# Reading a minibinder interface, edit by edit

The target is a ChsH2 rubredoxin-like zinc ribbon domain-containing protein from Nitrososphaerota.

Target sequence: MKKGKFMVPTCISCGSKVWPPSHRCPYCLSKTSLKKIETTGILLEFSSSHIKGKEGVFGLIEMSGIKLIGSFGTPQLKEGMKVKMTRCGVRPDGTAFYSFAPAKA

Starting binder: QNSSGGISFRISKSMSPIEVIRLLMNLAQAIGDKKAYRKFERYANDSKKLESFVRKLKRKSSSSDKSRFLVKFRNGNVIAQ

Modelled complex:
């Protein structure tokens, strides 16, 4: 099991979650602070990447008031299914990655 | 159709320019394209460039789905289909 912390900037004034991260809320312009959120969500859409060196299945996930794109280790996916973040981290080039898998009930 | 490489996602035509660019930043991050991510981030911080870019992207859409349009990310570039 991967033990990554996933934290989201959350507006200190209106409570809106901001993703991709920003120190300023786009709705009320107040500052944000990092908050841990639940990382179980709904798969809205998925697609295969054919980009050399970045092949694989990626999905658009809605979870806890944000939408993000993460990778999947299986092509056996269905729009609307529950999914769960299994890992988060930083690639050698410094970019973040987020891995997801189908969630069990 | 994605046989020429890249990755495609559907974008709602009702999304605001800032929401569109943030989705594109998410996509660039997911595939590890730091140059594309920084480019889209600059658009997010420049409202004139943001609106021009997103207007052009939406105008290029030929999708029969009136509520969404397909974008393809390839080689650091985004095209509408």
């Amino acid at each position: 099991m991967k033990k990554g912390k996933f934290m989201v900037p959350t507006c200190i004034s209106c409570g809106s979650k901001v993703w991709p991260p920003s120190h300023r809320c786009p709705y009320c312009l107040s500052k944000t602070s990092l908050k841990k959120i639940e990382t179980t969500g709904i798969l809205l859409e998925f697609s295969s990447s054919h980009i050399k060196g970045k092949e694989g299945v990626f999905g658009l996930i809605e979870m806890s008031g944000i939408k993000l794109i993460g990778s999947f280790g299986t092509p056996q996916l269905k729009e609307g299914m529950k999914v769960k973040m299994t890992r988060c981290g930083v690639r050698p080039d410094g970019t973040a990655f987020y891995s997801f898998a189908p969630a069990k009930a | 159709q994605n046989s020429s490489g890249g990755i495609s996602f559907r974008i709602s035509k009702s999304m605001s320019p800032i929401e569109v660019i943030r989705l594109l930043m998410n996509l660039a991050q997911a595939i590890g394209d730091k140059k594309a991510y920084r480019k889209f981030e600059r658009y997010a911080n420049d409202s004139k460039k943001l609106e021009s870019f997103v207007r052009k992207l939406k105008r290029k859409s030929s999708s029969s789905d009136k509520s969404r349009f397909l974008v393809k990310f390839r080689n650091g570039n985004v095209i509408a289909q």

Nothing here is measured in a lab: every structure and every outcome is a computed prediction.

## The binder's first strand and first helix

What do the binder edits Gly5→Asn, Phe9→His, Arg22→Asp and Ala30→Val do to binding?

Prediction: Binding becomes much weaker, and the starting design stays. In that design, Phe9 on the binder's first strand lies against the target's Glu45, Ser47, Phe58, Gly59, Leu60 and Ile69. Polar histidine may suit this largely hydrophobic patch poorly, but the candidate has no reliable modelled placement, and any of the edits could contribute.

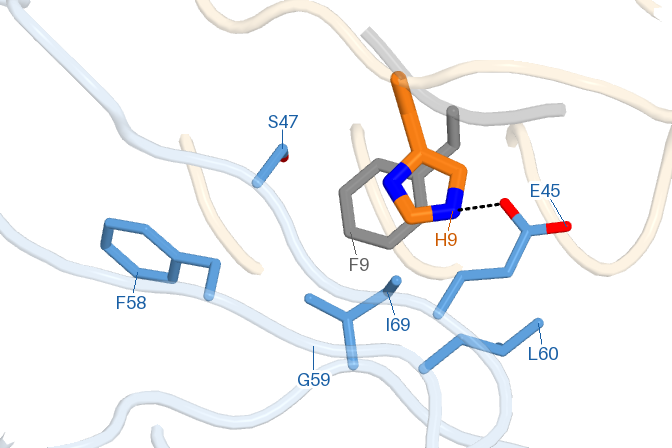
Phe9→His near the target's Phe58, Leu60 and Ile69, with the old side chain gray, the new one orange and target residues blue. Throughout, dashed lines are the polar contacts of just the one model drawn; some don't hold up in repeat predictions, and the text doesn't count them.

Before Ala30→Gly goes on the order sheet, does it hurt binding?

Prediction: No, it is essentially neutral, and it is not kept. Glycine gives up this helix position's contacts with the target's Phe58 and Ile69 but retains the backbone hydrogen bond to its Arg91. The binder's Ile31 shifts toward that same Phe58, perhaps compensating.

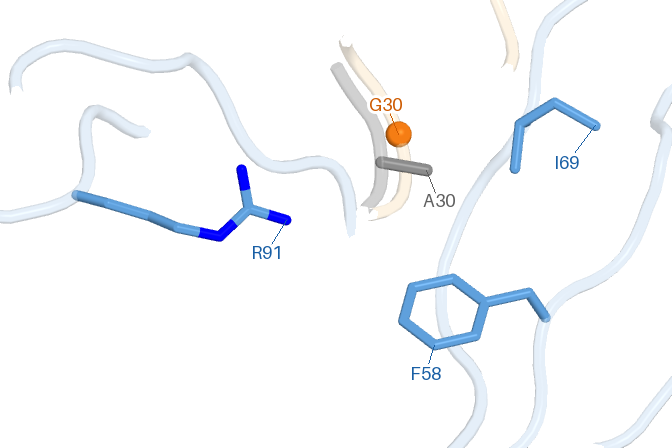
Ala30→Gly beside the target's Phe58, Ile69 and Arg91.

Would Asn2→Tyr, Ile7→His and Phe9→Met disrupt binding?

Prediction: Yes, severely, so they are dropped. The binder's Asn2 has no steady contact to lose, but its Ile7 rests against the target's Ser49, Ile51 and Phe58, next to the patch under binder Phe9. Replacing both hydrophobic strand residues may unseat the strand, although the new complex is too uncertain to show this.

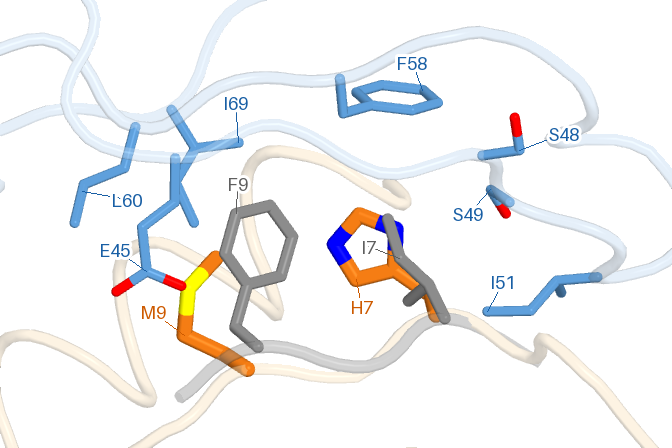
Phe9→Met and Ile7→His near the target's Ile51, Phe58, Leu60 and Ile69.

What consequence does Gln29→Asn have for binding?

Prediction: Essentially none, and glutamine stays. Both amides leave this helix position's backbone hydrogen bond to the target's Arg91 intact. The shorter one trades packing against the target's Ala96 for a hydrogen bond to that residue's backbone, apparently an even exchange.

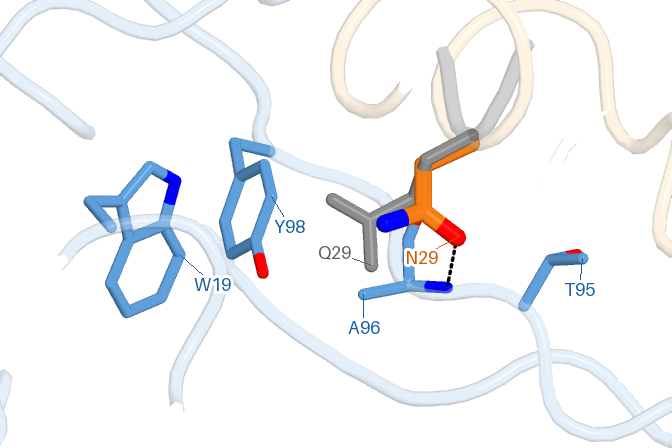
Gln29→Asn beside the target's Thr95, Ala96 and Tyr98.

Does ordering Arg10→Glu, Ile18→Gln and Asn26→Ser together cost any binding?

Prediction: No, it helps, and this becomes the best design so far. In the binder's helix, Gln18 reaches the target's Pro26 and Tyr27, where isoleucine made no steady contact. Binder Ser26 gives up asparagine's hydrogen bonds to the target's Trp19 and Lys67 backbone, and bonds to the backbone of its Ile69 instead. Binder Glu10 keeps only the backbone bond to the target's Glu45. The helix may sit better, but no edit can be credited alone.

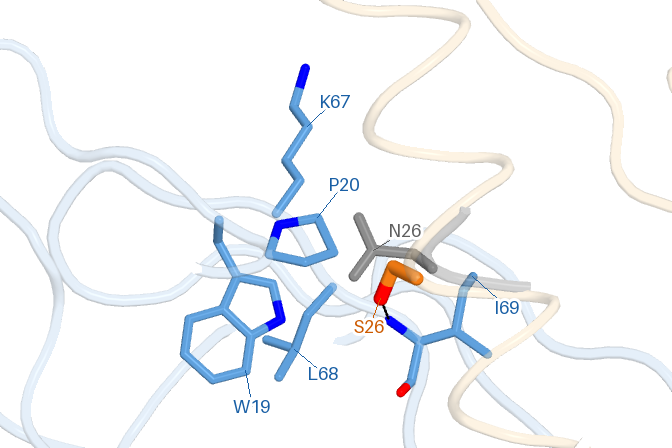
Asn26→Ser among the target's Trp19, Pro20, Lys67 and Ile69.

Would Phe9→Glu, Leu27→Ile and Ala30→Ile interfere with binding?

Prediction: Yes, binding is badly disrupted, and the edits are discarded. Glutamate loses all of phenylalanine's steady contacts, plausibly because a negative charge is unwelcome on a hydrophobic patch beside the target's Glu45. The binder shifts: its Ile27 only grazes the target's Ile69, and its Ile30 meets that residue and the target's Tyr98 but loses the bond to Arg91.

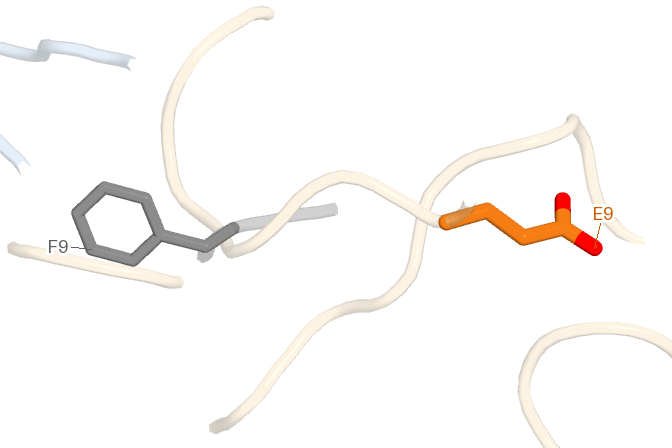
Phe9→Glu with the old binder laid onto the new pose, where no target residue is close enough to draw.

## Along the first helix and the loop beyond it

How does binding respond to Leu27→Tyr, Gly32→Trp and Lys34→Asn?

Prediction: It becomes weaker, so none is kept. Binder Tyr27 still meets the target's Ile69, and Trp32, in the following loop, leans on the target's Arg91. However, the shorter Asn34 loses lysine's hydrogen bond to the target's Asp93 backbone, and binder Ala30 loses its bond to the target's Arg91. The added bulk may push this end of the helix out of place.

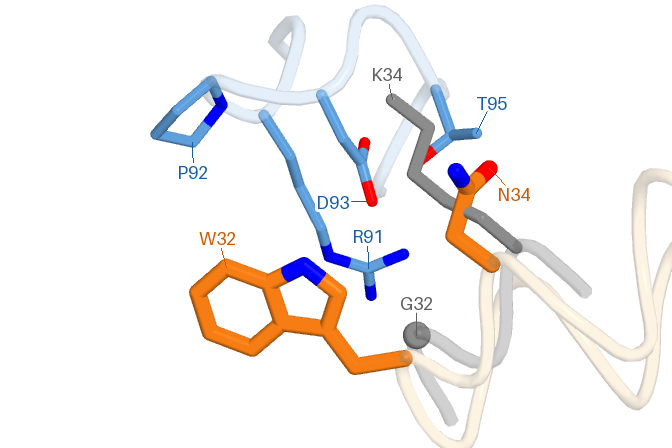
Gly32→Trp and Lys34→Asn near the target's Arg91, Asp93 and Thr95.

Before we order Leu23→Val, does it harm binding?

Prediction: No, it improves binding, giving a new best design so far. Leucine touches the target's Leu60 and Ile69, while valine touches only Leu60. Yet the binder's Ser26 now rests against the target's Ile69, and its Glu19 and Arg68 form salt bridges with the target's Lys67 and Glu79, respectively. A smaller hydrophobic side chain probably lets the surrounding residues settle closer.

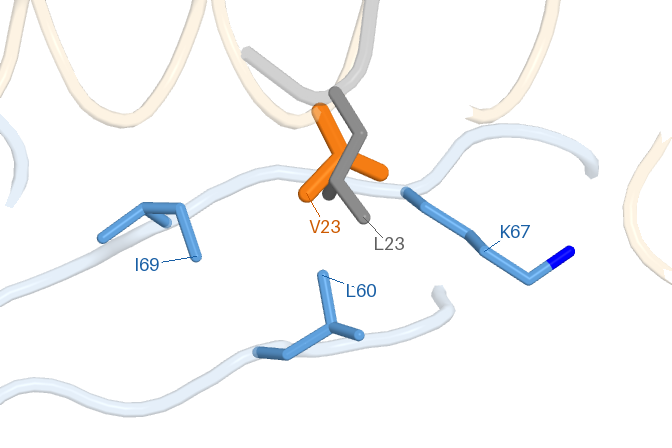
Leu23→Val facing the target's Leu60, Lys67 and Ile69.

## Where strand meets strand, and the helix alongside

Would Ser8→Ile and Glu10→Arg disrupt binding?

Prediction: No, they enhance it, and both join the best design so far. The restored Arg10 keeps its backbone bond to the target's Glu45 and forms salt bridges with both Glu45 and Glu79, an acidic pair that should suit a positive charge better than glutamate. Binder Ile8 makes the same backbone bond to the target's Ser47 as serine did, though isoleucine's preference for strands may also help.

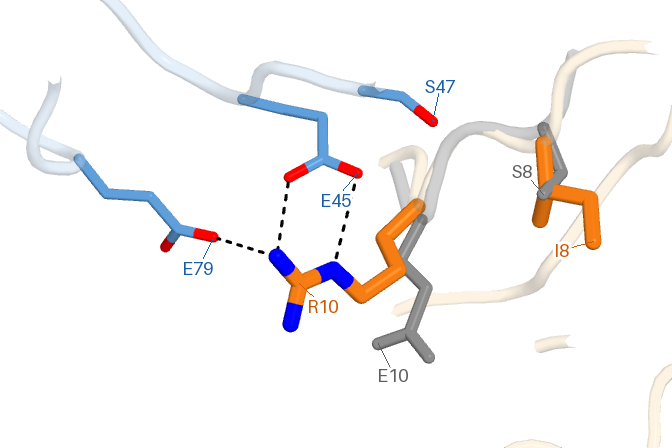
Glu10→Arg and Ser8→Ile beside the target's Glu45, Ser47 and Glu79.

What happens to binding with Ser4→Lys, Ile11→Leu, Ile31→Val and Arg74→Lys?

Prediction: It becomes stronger, and all four are carried forward. Binder Val31 touches the target's Ile51, Lys54 and Phe58, just as isoleucine did. Binder Leu11 now brushes the target's Leu60, and neither new lysine makes a steady contact. These small changes do not explain the gain.

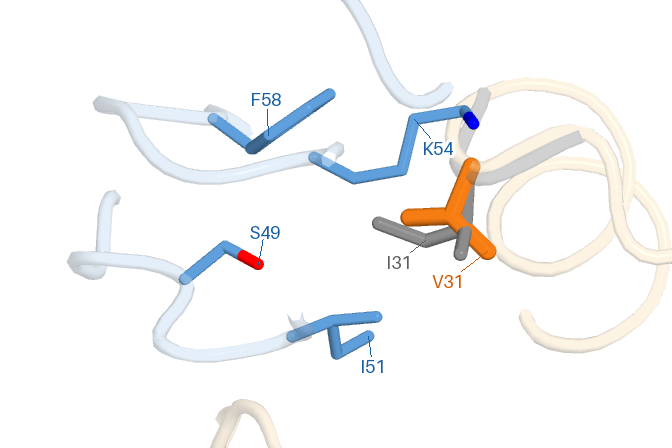
Ile31→Val beside the target's Ile51, Lys54 and Phe58.

If Ile7→Gln, Arg10→Tyr and Gln29→Thr go on the order sheet, does binding suffer?

Prediction: Yes, greatly, and the best design so far stands. Polar Gln7 keeps contact with the target's Ser49 but loses its Ser47, Ser48 and Phe58, while uncharged Tyr10 cannot form arginine's salt bridges. The binder shifts and loses its hydrogen bonds to the target's His50. Since binder Thr29 keeps its contacts and adds a bond to the target's Ala96 backbone, the strand edits are the likelier cause.

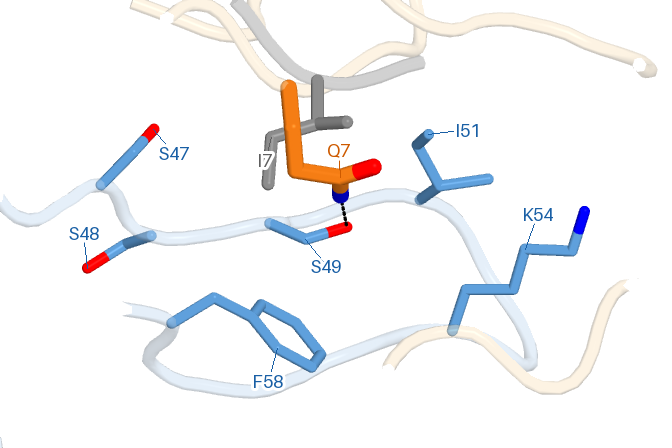
Ile7→Gln near the target's Ser47, Ser48, Ser49 and Phe58.

Would Gly5→Met and Val23→Met disturb binding?

Prediction: Yes, severely, so both are dropped. Binder Val23 by now touches the target's Leu60, Lys67 and Ile69, whereas methionine reaches only Ile69. That fits a site favoring a compact side chain. The loop edit may matter too: binder Met5 only skims the target's Ile51, and nearby Ser3 loses its hydrogen bond to the target's His50.

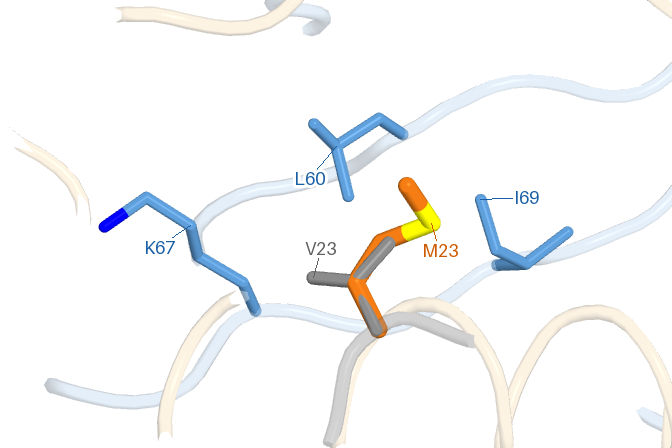
Val23→Met facing the target's Leu60, Lys67 and Ile69.

What consequence do Phe9→Leu, Arg68→Val and Phe73→Val have for binding?

Prediction: Binding weakens, and they are not kept. Leucine is hydrophobic but only grazes the target's Glu45 and Ile69, covering far less than the ring did. On the binder's second strand, Val68 loses the salt bridge to the target's Glu79, and Val73 hardly reaches its Ile51. Each edit gives something up, so the cost may be shared.

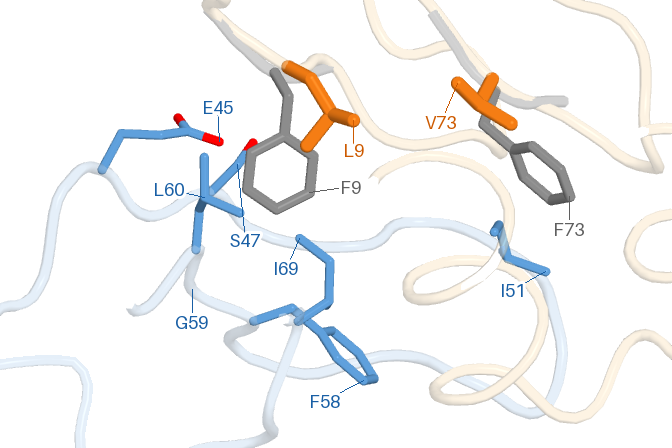
Phe9→Leu and Phe73→Val near the target's Glu45, Ile51, Phe58 and Ile69.

Before ordering Phe9→His, Gln18→Tyr and Ser26→Met, should we expect them to hurt binding?

Prediction: Yes, binding suffers badly, and the edits are set aside. They replace the ring on the target's hydrophobic patch, the glutamine against its Pro26 and Tyr27, and the serine bonded to its Ile69 backbone. No dependable complex emerges. The same happened with the earlier Phe9→His candidate, which casts suspicion on histidine without isolating it.

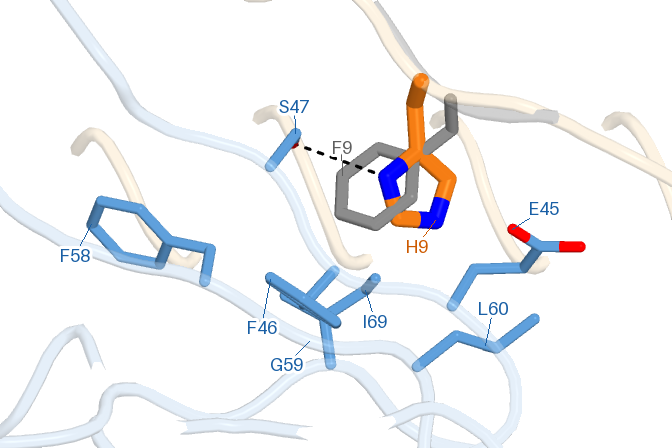
Phe9→His near the target's Glu45, Phe46, Phe58 and Ile69.

## The helix beside the target's Trp19 and Pro20

Would Arg22→Phe disrupt binding?

Prediction: Yes, binding weakens, so arginine stays. It lies along the target's Trp19 and donates a hydrogen bond to the Pro20 backbone. Phenylalanine touches both residues, but its ring cannot make that bond. The binder's Gln18 also loses the target's Pro26 and Tyr27, suggesting that arginine helps position this end of the helix.

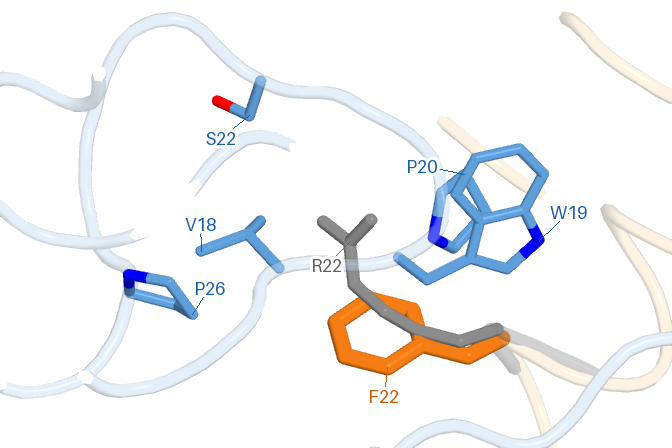
Arg22→Phe beside the target's Trp19, Pro20 and Pro26.

What do Glu19→Ile, Ser26→Leu and Gly32→Ala do to binding?

Prediction: They weaken it and are discarded. Binder Ile19 touches the target's Lys67 but cannot form a salt bridge. Leu26 gains contact with the target's Trp19 and Pro20 at the cost of the hydrogen bond to its Ile69 backbone, and Ala32 settles against the target's Arg91 and Thr95. The extra packing apparently fails to repay the lost polar bonds and the lost contacts of binder Gln18.

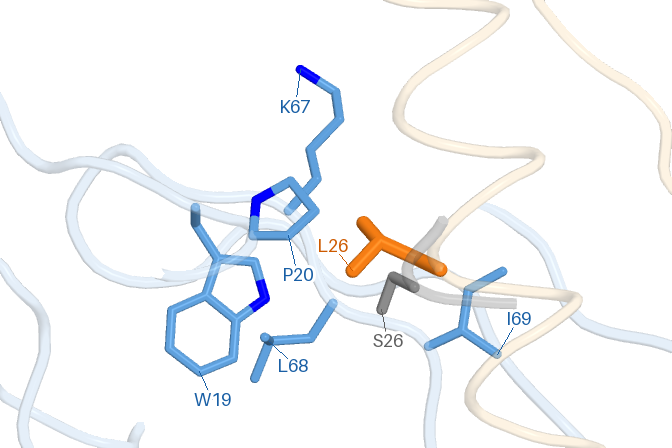
Ser26→Leu among the target's Trp19, Pro20, Leu68 and Ile69.

## The first strand and its neighbors

With Arg10→Lys, Leu11→Pro and Tyr37→Val on the order sheet, is binding harmed?

Prediction: Yes, heavily, and none is kept. Lysine retains the positive charge but forms neither salt bridge to the target's Glu45 and Glu79. Proline lacks a backbone NH and may distort the binder's strand, where Ile7 loses the target's Ser47 and Ser48. In the second helix, binder Val37 loses tyrosine's contact with the target's Pro20.

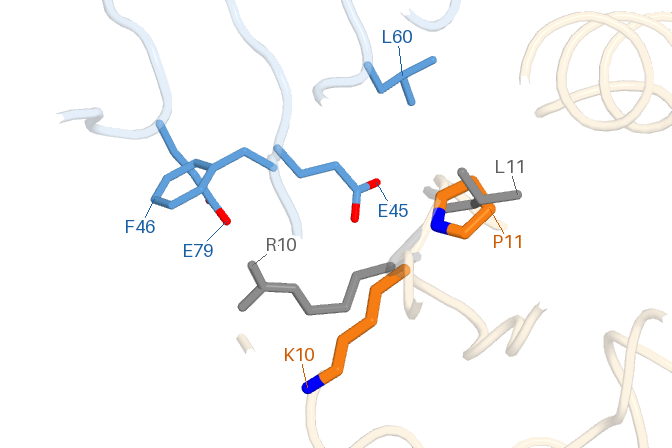
Arg10→Lys and Leu11→Pro near the target's Glu45, Leu60 and Glu79.

Would Phe9→Met and Ser26→Asn upset binding?

Prediction: Yes, substantially, so both are dropped. Of all the target residues under the ring, methionine keeps only Glu45. Binder Asn26 retains the hydrogen bond to the target's Ile69 backbone, although binder Val23 loses that residue and the target's Lys67. The missing ring is the likelier cause, but the larger asparagine may contribute.

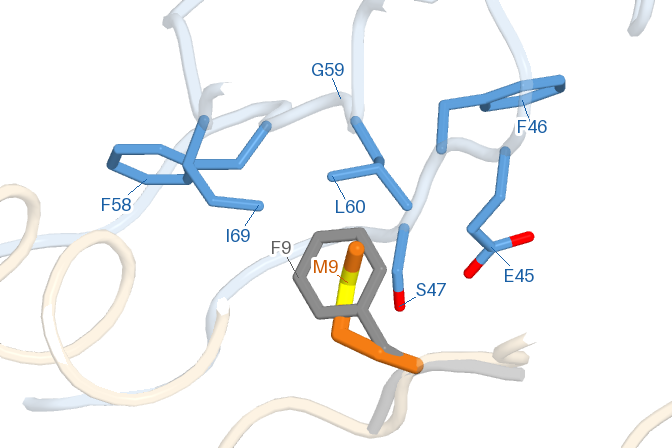
Phe9→Met near the target's Glu45, Phe58, Gly59 and Ile69.

What consequence does Ile8→Leu have for binding?

Prediction: Binding is essentially unchanged, and isoleucine stays. This position holds the target's Ser47 through a backbone hydrogen bond, which either residue can supply.

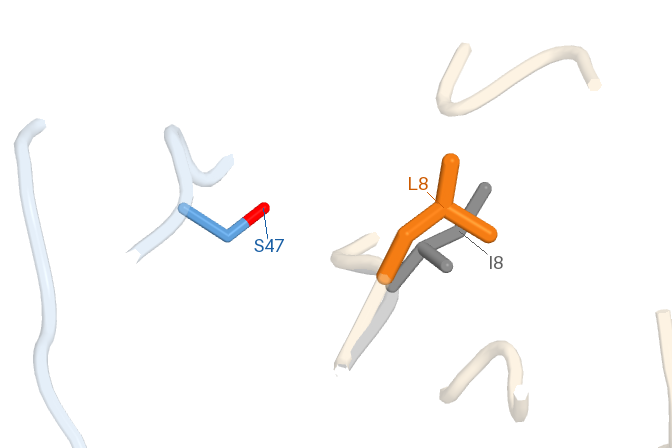
Ile8→Leu beside the target's Ser47.

## What this target wants from a binder

The best design overall is predicted to bind far better than the start, with a confidently modelled interface. It carries Ser4→Lys, Ser8→Ile, Ile11→Leu, Ile18→Gln, Leu23→Val, Asn26→Ser, Ile31→Val and Arg74→Lys, with position 10 back to arginine.

Final binder: QNSKGGIIFRLSKSMSPQEVIRVLMSLAQAVGDKKAYRKFERYANDSKKLESFVRKLKRKSSSSDKSRFLVKFKNGNVIAQ

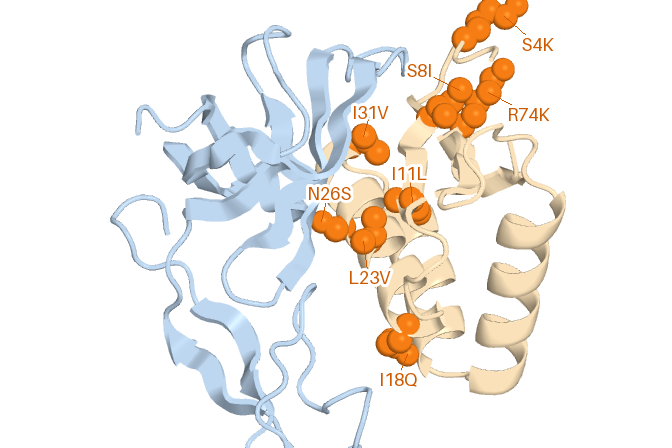
The whole final complex, with the target pale blue, the binder pale orange and side chains that differ from the start as orange spheres.

The predictions favor a binder strand that hydrogen-bonds through its backbone to the target's Glu45 and Ser47. On that strand they favor hydrophobic Ile7, aromatic Phe9 against the target's Phe58 and Ile69, and Arg10 reaching the target's Glu45 and Glu79. Every candidate that replaces binder Phe9 fares worse, though none changes it alone.

Along the binder's helix, they favor compact residues where it lies against the target's Leu60, Lys67 and Ile69: hydrophobic Val23 and hydrogen-bonding Ser26. Around these, the favored design uses Arg22 to bond to the target's Pro20 backbone, Gln18 to reach its Pro26 and Tyr27, and Glu19 to pair with its Lys67. Of these helix choices, only Val23 and Arg22 are tested singly. Binder positions 8, 29 and 30, which bond through their backbones, each tolerate a conservative swap.

The predictions argue against polar or smaller replacements on the strand's hydrophobic face, proline within the strand, extra bulk at binder positions 23, 26 and 32, and trading a hydrogen bond or salt bridge for hydrophobic contact alone.